Interviewer: How does a binder cover exposed aromatic side chains while also satisfying the polar backbone of a nearby strand? That is the problem at this site on a PAAR motif-containing protein.

The target sequence is: MSKQAINETTHLFATIGARTERGGKVTRVSTNATVDDLGLAVVGDIVAYEDGTEATIVDGAGFAAMWGNRPVALVGSHLSNGDRIVTAAQDAFGITVRDGEEIPGLFDSAYSPTLADAVRTGDGRA

The starting minibinder, 80 residues long, is: SYTLADDQKGVKLEVKKEGDFTIHIAENEFYELVFLRDTEGNSLLLYRDKITPYKHALPVPPDFEFEKDLLEVQKRILQQ

Here is the predicted structure of the unmutated complex.
């Protein structure tokens, strides 16, 4: 039997210059890393709005791409205020996910190094 | 399936340093491979295909040296 074509979805990395659905923009990042000369955003980084308010990126690539212990932020990442990143400032790098593929922690705001470490070690302490 | 280029002479190599952060790039007409590393040991090894929209991150062994280990990384990519 020949294989069928597999549907794939690519989630681009969020960097400085990424924009959100409600008009926010990534203007600063906590990493020193760059892709295409743009600062790489991670979970925990701040989105700024023109009215001076801010929101925090709360999910990202999970296990598939981490800078240290922080997941890389993606187009599609959610913010603490219910907003979502919708536009990348670069199109060279991201994570391609095939239909049916599971990536631990992908777009999972409950995925955190502290909570994940506690669960993975199995010591049962909170 | 397809036949892939299998030698090193068609690969452009570049190293950039931005403060305490180093970027290694290997590319040809089919793909770009980027290794990001800072002085604190944070790193990412990134792949993008130039023919399809496929992109991903690859595992980075603790003793990884981009120039030394490039051929082995290329083999893993081409066998996917």
């Amino acid at each position: 039997m020949s294989k069928q074509a597999i549907n794939e979805t690519t989630h681009l990395f969020a960097t400085i210059g990424a924009r959100t659905e409600r008009g926010g923009k990534v203007t600063r990042v906590s990493t020193n890393a760059t892709v295409d000369d743009l600062g790489l955003a991670v979970v925990g980084d701040i989105v700024a709005y023109e009215d001076g308010t801010e929101a925090t990126i709360v999910d990202g690539a999970g296990f598939a791409a981490m800078w240290g212990n922080r997941p890389v932020a993606l187009v599609g990442s959610h913010l603490s205020n219910g907003d979502r990143i919708v536009t990348a400032a670069q199109d060279a790098f991201g994570i391609t996910v095939r239909d049916g593929e599971e990536i631990p922690g992908l777009f999972d705001s409950a995925y955190s190094p502290t909570l994940a470490d506690a669960v993975r070690t199995g010591d049962g302490r909170a | 399936s397809y036949t892939l280029a299998d030698d090193q002479k068609g690969v452009k190599l570049e190293v950039k340093k931005e403060g305490d952060f180093t970027i290694h790039i290997a590319e040809n007409e089919f793909y770009e491979l980027v290794f990001l590393r800072d002085t604190e040991g944070n790193s990412l090894l990134l792949y993008r295909d130039k023919i399809t929209p496929y992109k991903h991150a690859l595992p980075v062994p603790p003793d990884f040296e981009f120039e030394k280990d490039l051929l082995e990384v290329q083999k893993r990519i081409l066998q996917q």

Designer: All structures and changes in binding here are computed by a prediction model, with nothing measured at the bench. Each mutant is built on and compared with the parent, meaning the best design so far. Mutations are always in the binder.

Interviewer: Take V34L with L46I. Both original residues rest against target F93, and L46 also meets target F13.

Designer: The mutant comes out far behind in the prediction, with no reliable bound arrangement. Both replacements stay hydrophobic, so shape may matter beside these rings, though neither mutation can be singled out.

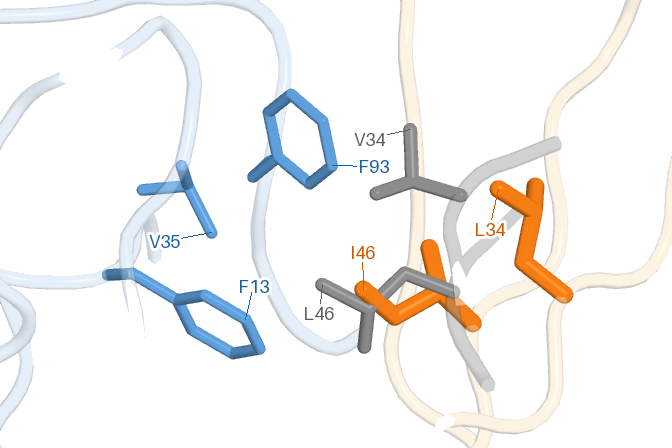
V34L and L46I near target F13 and F93, with old side chains gray, new ones orange and target residues blue. Dashes in these pictures mark polar contacts in a single prediction; only those that persist from model to model count as bonds in the text.

Interviewer: What about D38E with K55N?

Designer: D38 lies against target W67. K55 touches target T10, L12, A92, F93 and G94, hydrogen bonds to the backbone of target D91, and pairs its own backbone with target T96. The predicted effect is strongly negative, and the binder's placement becomes uncertain. Asparagine may be too short to replace lysine, but D38E could contribute.

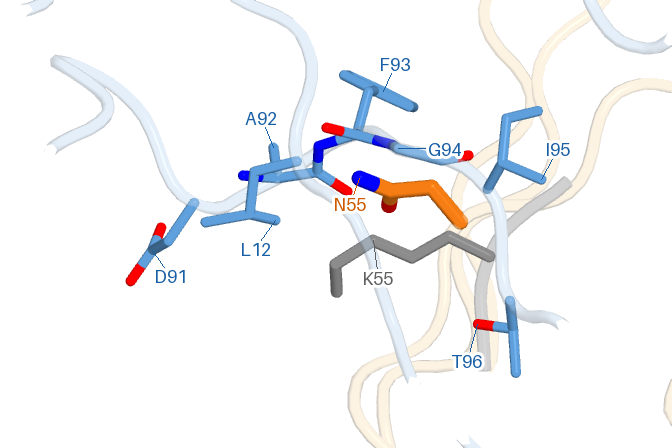
K55N overlaid on the parent's pose, beside target L12, D91, F93 and T96.

Interviewer: R48 leans on target A92 and F93. How does R48F fare?

Designer: It is computed to be highly unfavorable, leaving no trustworthy complex to inspect. A rigid ring perhaps cannot reproduce arginine's flexible stem and charged tip, even with an aromatic neighbor available.

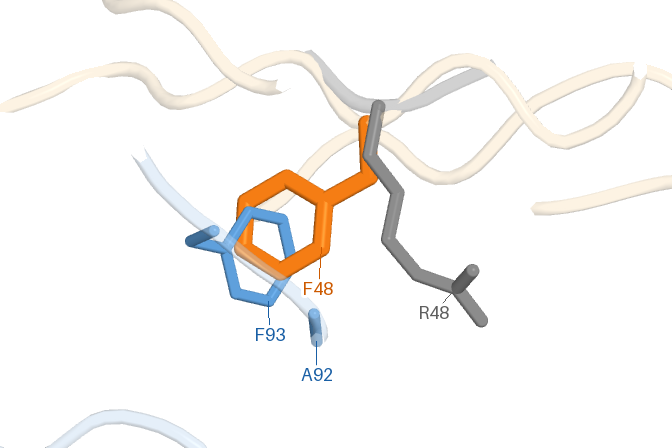
R48F overlaid on the parent's pose, beside target A92 and F93.

Interviewer: And N42M together with K55V?

Designer: N42 touches target W67 and G68 and hydrogen bonds to the G68 backbone, while K55 spans the patch around target F93. This pair is predicted to be very harmful, and no convincing arrangement emerges. Methionine lacks the amide for that bond and valine lacks lysine's reach, so either could be responsible.

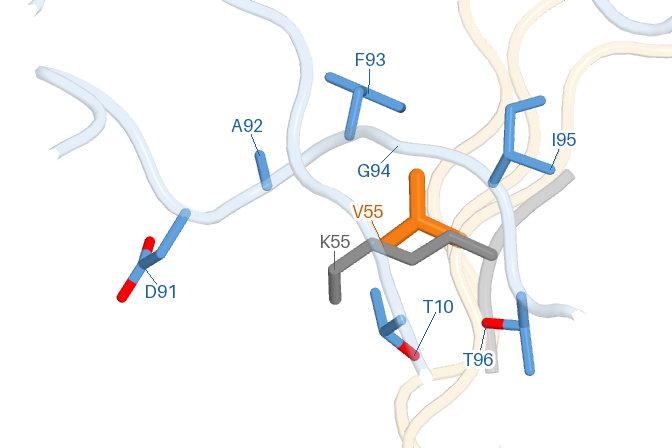
K55V overlaid on the parent's pose, near target T10, D91, F93 and T96.

Interviewer: K16 forms a salt bridge with target D37, and I23 grazes target T34. What do K16F and I23V do?

Designer: They come out far behind in the prediction, without a dependable docking position. Losing the charge pair is a plausible cause, although K16F is not tested alone.

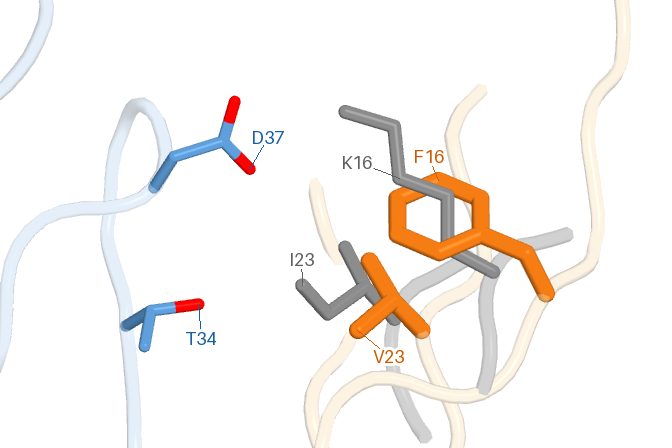
K16F and I23V overlaid on the parent's pose, near target T34 and D37.

Interviewer: Back to D38, against target W67. What happens with D38P?

Designer: The predicted effect is sharply negative, and the new contacts cannot be read with confidence. Proline restricts the backbone and removes its amide hydrogen, which probably disturbs the binder's third strand.

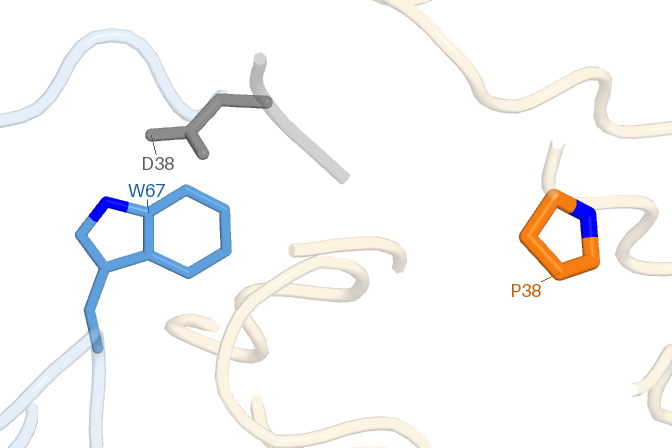
D38P overlaid on the parent's pose, beside target W67.

Interviewer: How about L46M with A57V?

Designer: L46 sits against target F13 and F93, while A57 only brushes target A64, A65 and I95. The combination is computed to be very unfavorable, with no settled binding geometry. Methionine may fit the rings less well, or valine may crowd its neighbors. The starting design is still the parent.

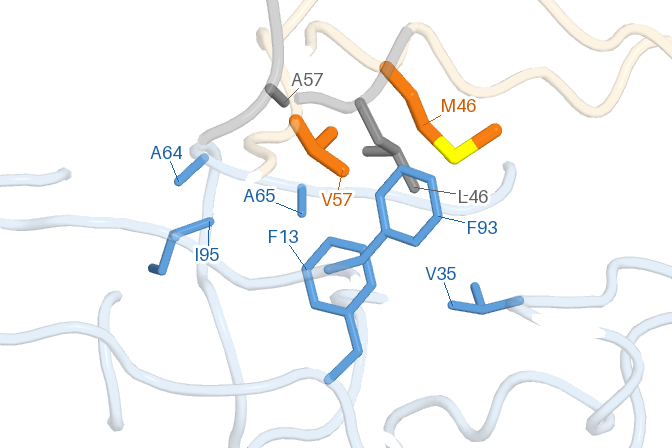
L46M and A57V among target F13, A64, A65, F93 and I95.

Interviewer: H56, on the binder's fifth strand, makes glancing contact with target G94 and I95. What of H56R?

Designer: It comes out ahead in the prediction and becomes the parent. R56 pairs backbone to backbone with target G94, lies along I95, hydrogen bonds to the T96 backbone and forms a salt bridge with E101. Binder L44 also gains target M66, and K55 gains a hydrogen bond to the backbone of target A92. Arginine's length likely lets it cover a hydrophobic side chain while delivering its charge to the acid beyond.

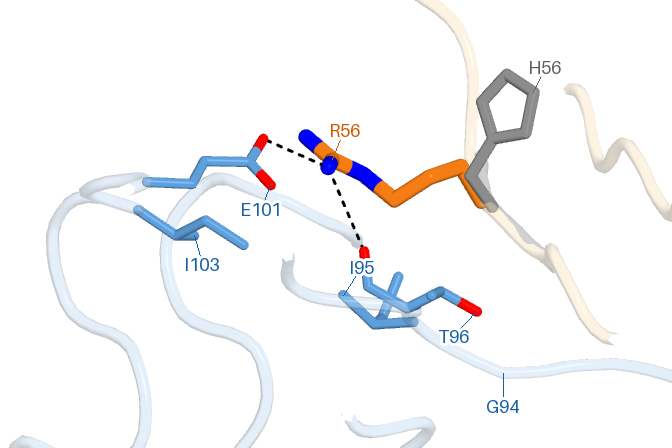
H56R with target G94, I95, T96 and E101.

Interviewer: L44 now nestles against target A65, M66 and W67. What does L44W do there?

Designer: It is predicted to be severely harmful, and the binder has no clear placement. The indole is probably too bulky for a space that accommodates leucine.

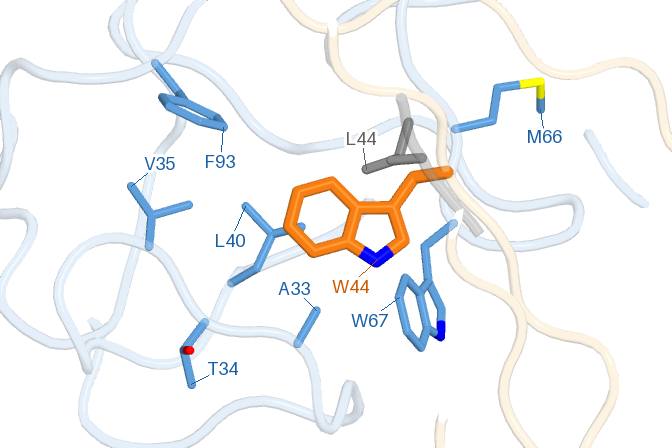
L44W near target V35, M66, W67 and F93.

Interviewer: Consider F21V with P53G. F21 covers target N32, A33, T34 and W67, while P53 skims target T10 and T96.

Designer: The predicted effect is positive, so both mutations join H56R in the parent. V21 keeps only target N32, G53 still skims the same residues, and K55 loses its hydrogen bond to target A92. These contacts do not explain the gain, and neither mutation can take the credit alone.

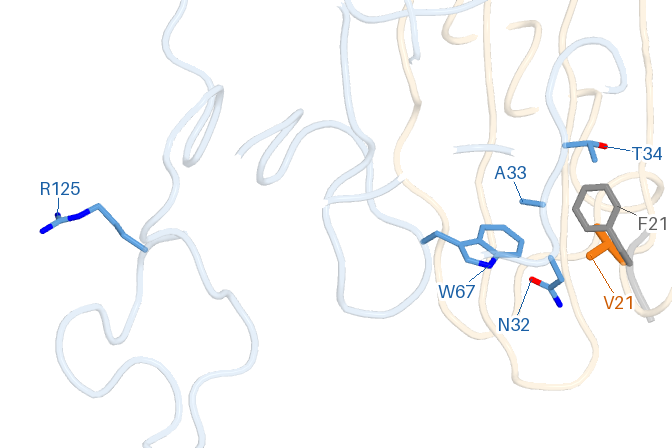
F21V beside target N32, A33, T34 and W67.

Interviewer: Neither Y31 nor L58 has a persistent contact with the target. What follows from Y31F and L58Q?

Designer: That mutant comes out behind in the prediction. Q58 just reaches target A64, binder P59 gains target F63, and K55 recovers its bond to target A92. However, N42 loses target G68 and L44 loses target M66. A small shift along that loop might account for the cost.

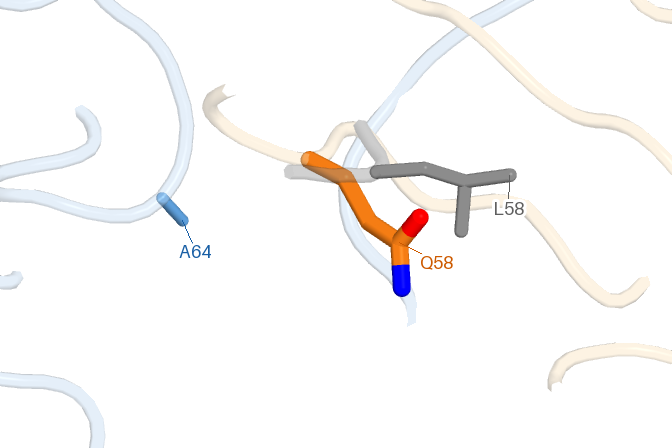
L58Q next to target A64.

Interviewer: K55 still spans target T10, L12, A92, F93 and G94. What about K55D alone?

Designer: It is computed to be strongly unfavorable. D55 keeps target F93, G94 and the backbone pairing with T96, but loses T10, L12 and A92. Binder R56 loses its hold on target G94 and I95, and L44 loses target M66. Backbone pairing at this position is apparently not enough: lysine's length, its positive charge or both seem to matter.

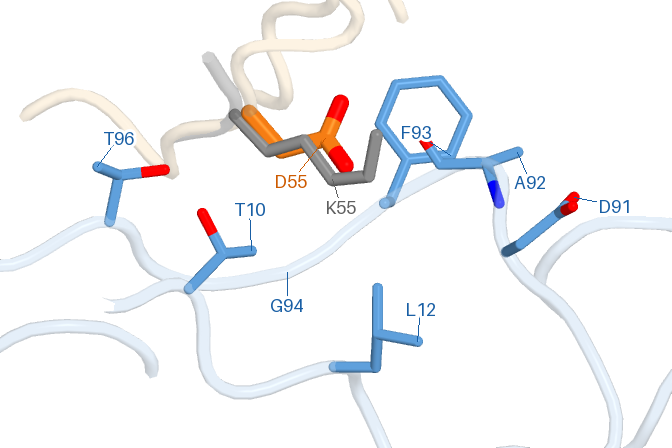
K55D among target T10, L12, D91, A92 and F93.

Interviewer: What happens with E18L and V21I together?

Designer: E18 hydrogen bonds to target T34 and sits near the like charge of target D37, while V21 touches target N32. The pair is predicted to be harmless, but brings no gain and is not carried forward. L18 has no lasting contact, I21 reaches target N32, A33 and W67, and binder D38 loses a hydrogen bond to N32. Gains and losses may cancel, or this edge may simply be tolerant.

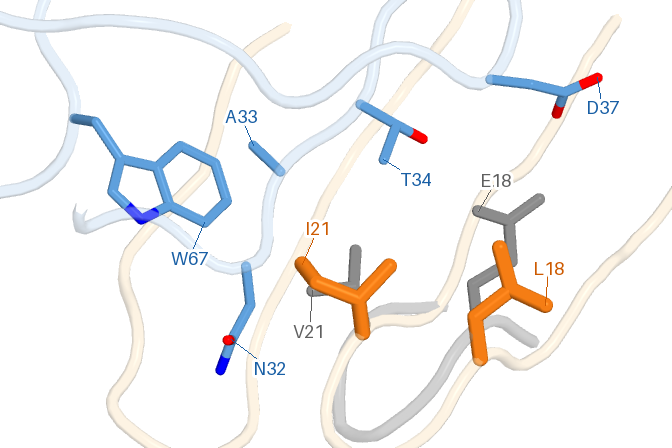
E18L and V21I near target N32, A33, T34, D37 and W67.

Interviewer: R56 engages target G94, I95, T96 and E101. How does R56P compare?

Designer: The predicted effect is negative. P56 merely brushes target I95. Binder A57 trades target A65 for A64 and I95, and P59 gains target F63, but K55 loses target L12 and L44 loses target M66. Proline can supply neither a backbone amide hydrogen nor a salt bridge, which likely loosens the strand pairing.

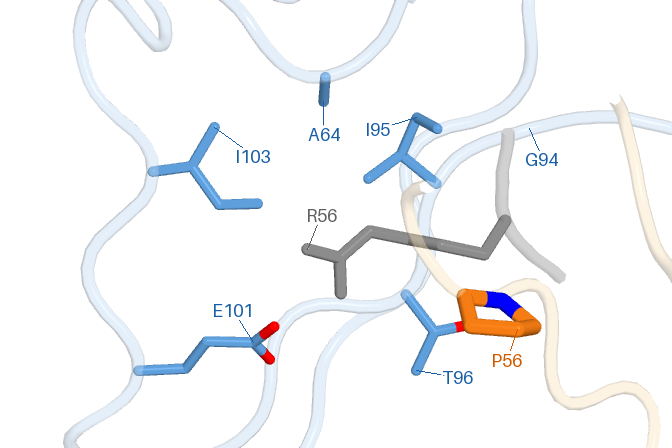
R56P with target G94, I95, T96 and E101.

Interviewer: E18D shortens the acid that bonds to target T34 and lies near target D37. Does that matter?

Designer: It comes out level in the prediction, and the parent stays. D18 keeps the hydrogen bond and is no longer close to target D37, suggesting that the repulsion costs little.

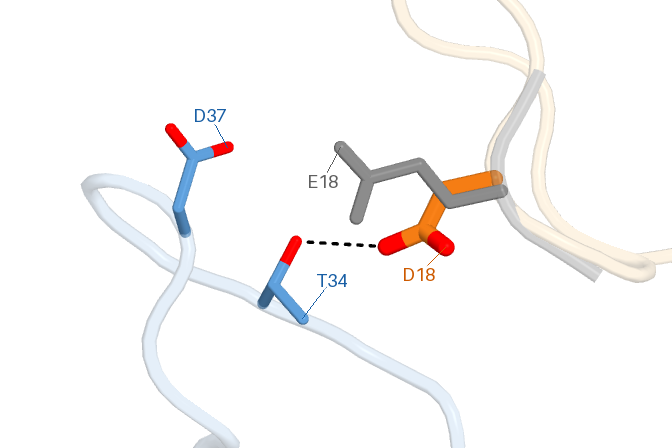
E18D beside target T34 and D37.

Interviewer: And E18Y, replacing that same partner of target T34 with a ring?

Designer: It is computed to be neutral and is not kept. Y18 rests on target N32 and T34, V21 gains target A33, and L36 gains target T34, while D38 loses its bond to target N32. With acidic, aliphatic and aromatic residues faring alike, position 18 appears permissive.

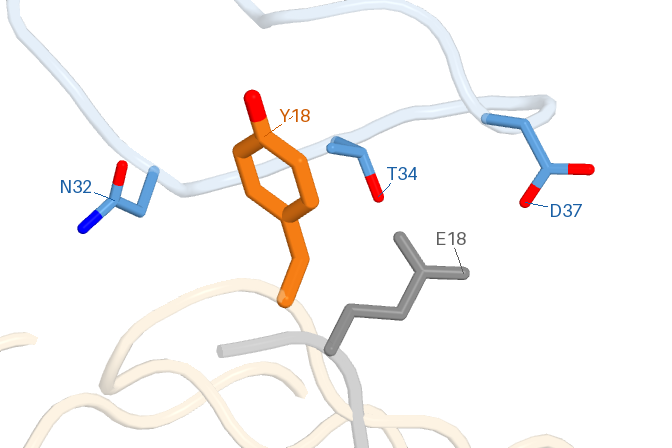
E18Y beside target N32, T34 and D37.

Interviewer: L36 lies against target W67. What is the result of L36A?

Designer: The mutation is predicted to be harmless, with no advantage, so L36 remains. Alanine still touches the target's tryptophan, which suggests that leucine's extra carbons add little.

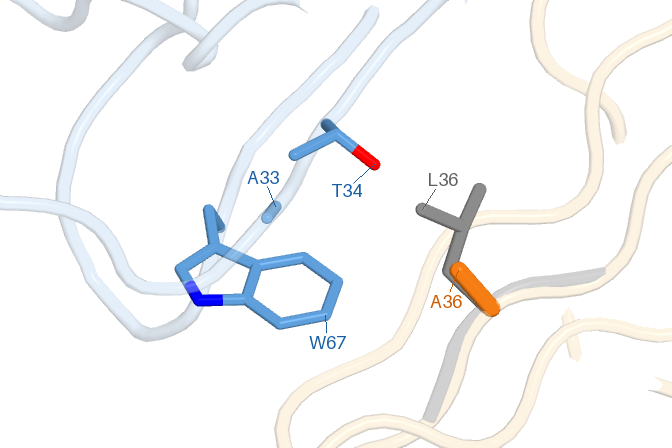
L36A near target A33, T34 and W67.

Interviewer: How about L46F with K55H? L46 meets target F13 and F93, and K55 stretches across target T10, L12 and A92 through G94.

Designer: This mutant comes out far behind in the prediction. F46 retains both rings. H55 keeps most of lysine's contacts and adds target I95 and a hydrogen bond to the A92 backbone, but loses L12. As with K55D, binder R56 loses target G94 and I95, and L44 loses target M66. That resemblance points toward position 55, though L46F may share the blame.

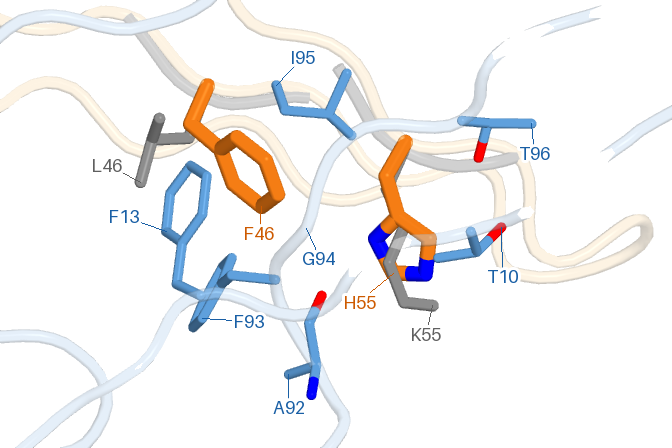
L46F and K55H among target T10, F13, A92, F93 and I95.

Interviewer: Which design stands best overall?

Designer: The one carrying F21V, P53G and H56R, which comes out far ahead of the start in the prediction and has a confidently modelled interface.

Its sequence is: SYTLADDQKGVKLEVKKEGDVTIHIAENEFYELVFLRDTEGNSLLLYRDKITGYKRALPVPPDFEFEKDLLEVQKRILQQ

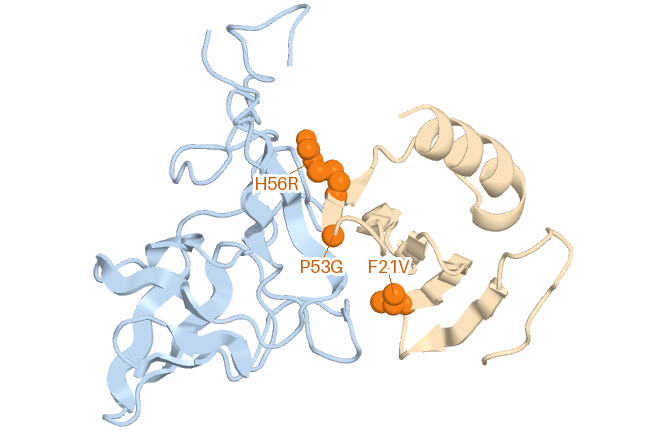
The whole final complex, with the target pale blue, the binder pale orange and side chains that differ from the start as orange spheres.

Interviewer: So what does this target want from a binder?

Designer: The predictions favor a strand that pairs with target G94 and T96 and carries long, positive side chains: lysine at 55, reaching target T10 and L12, and arginine at 56, reaching target I95 and E101. They also favor binder R48 against target F93 and L44 beside target M66 and W67.

Evidence from paired mutations is less direct, but supports keeping V34 and L46 at the target's phenylalanines, N42 by target G68, K16 opposite target D37, and V21 together with G53. Binder positions 18 and 36 leave room for variation. The predictions disfavor proline at 38 or 56, tryptophan at 44, phenylalanine at 48, and shorter or acidic replacements for lysine at 55.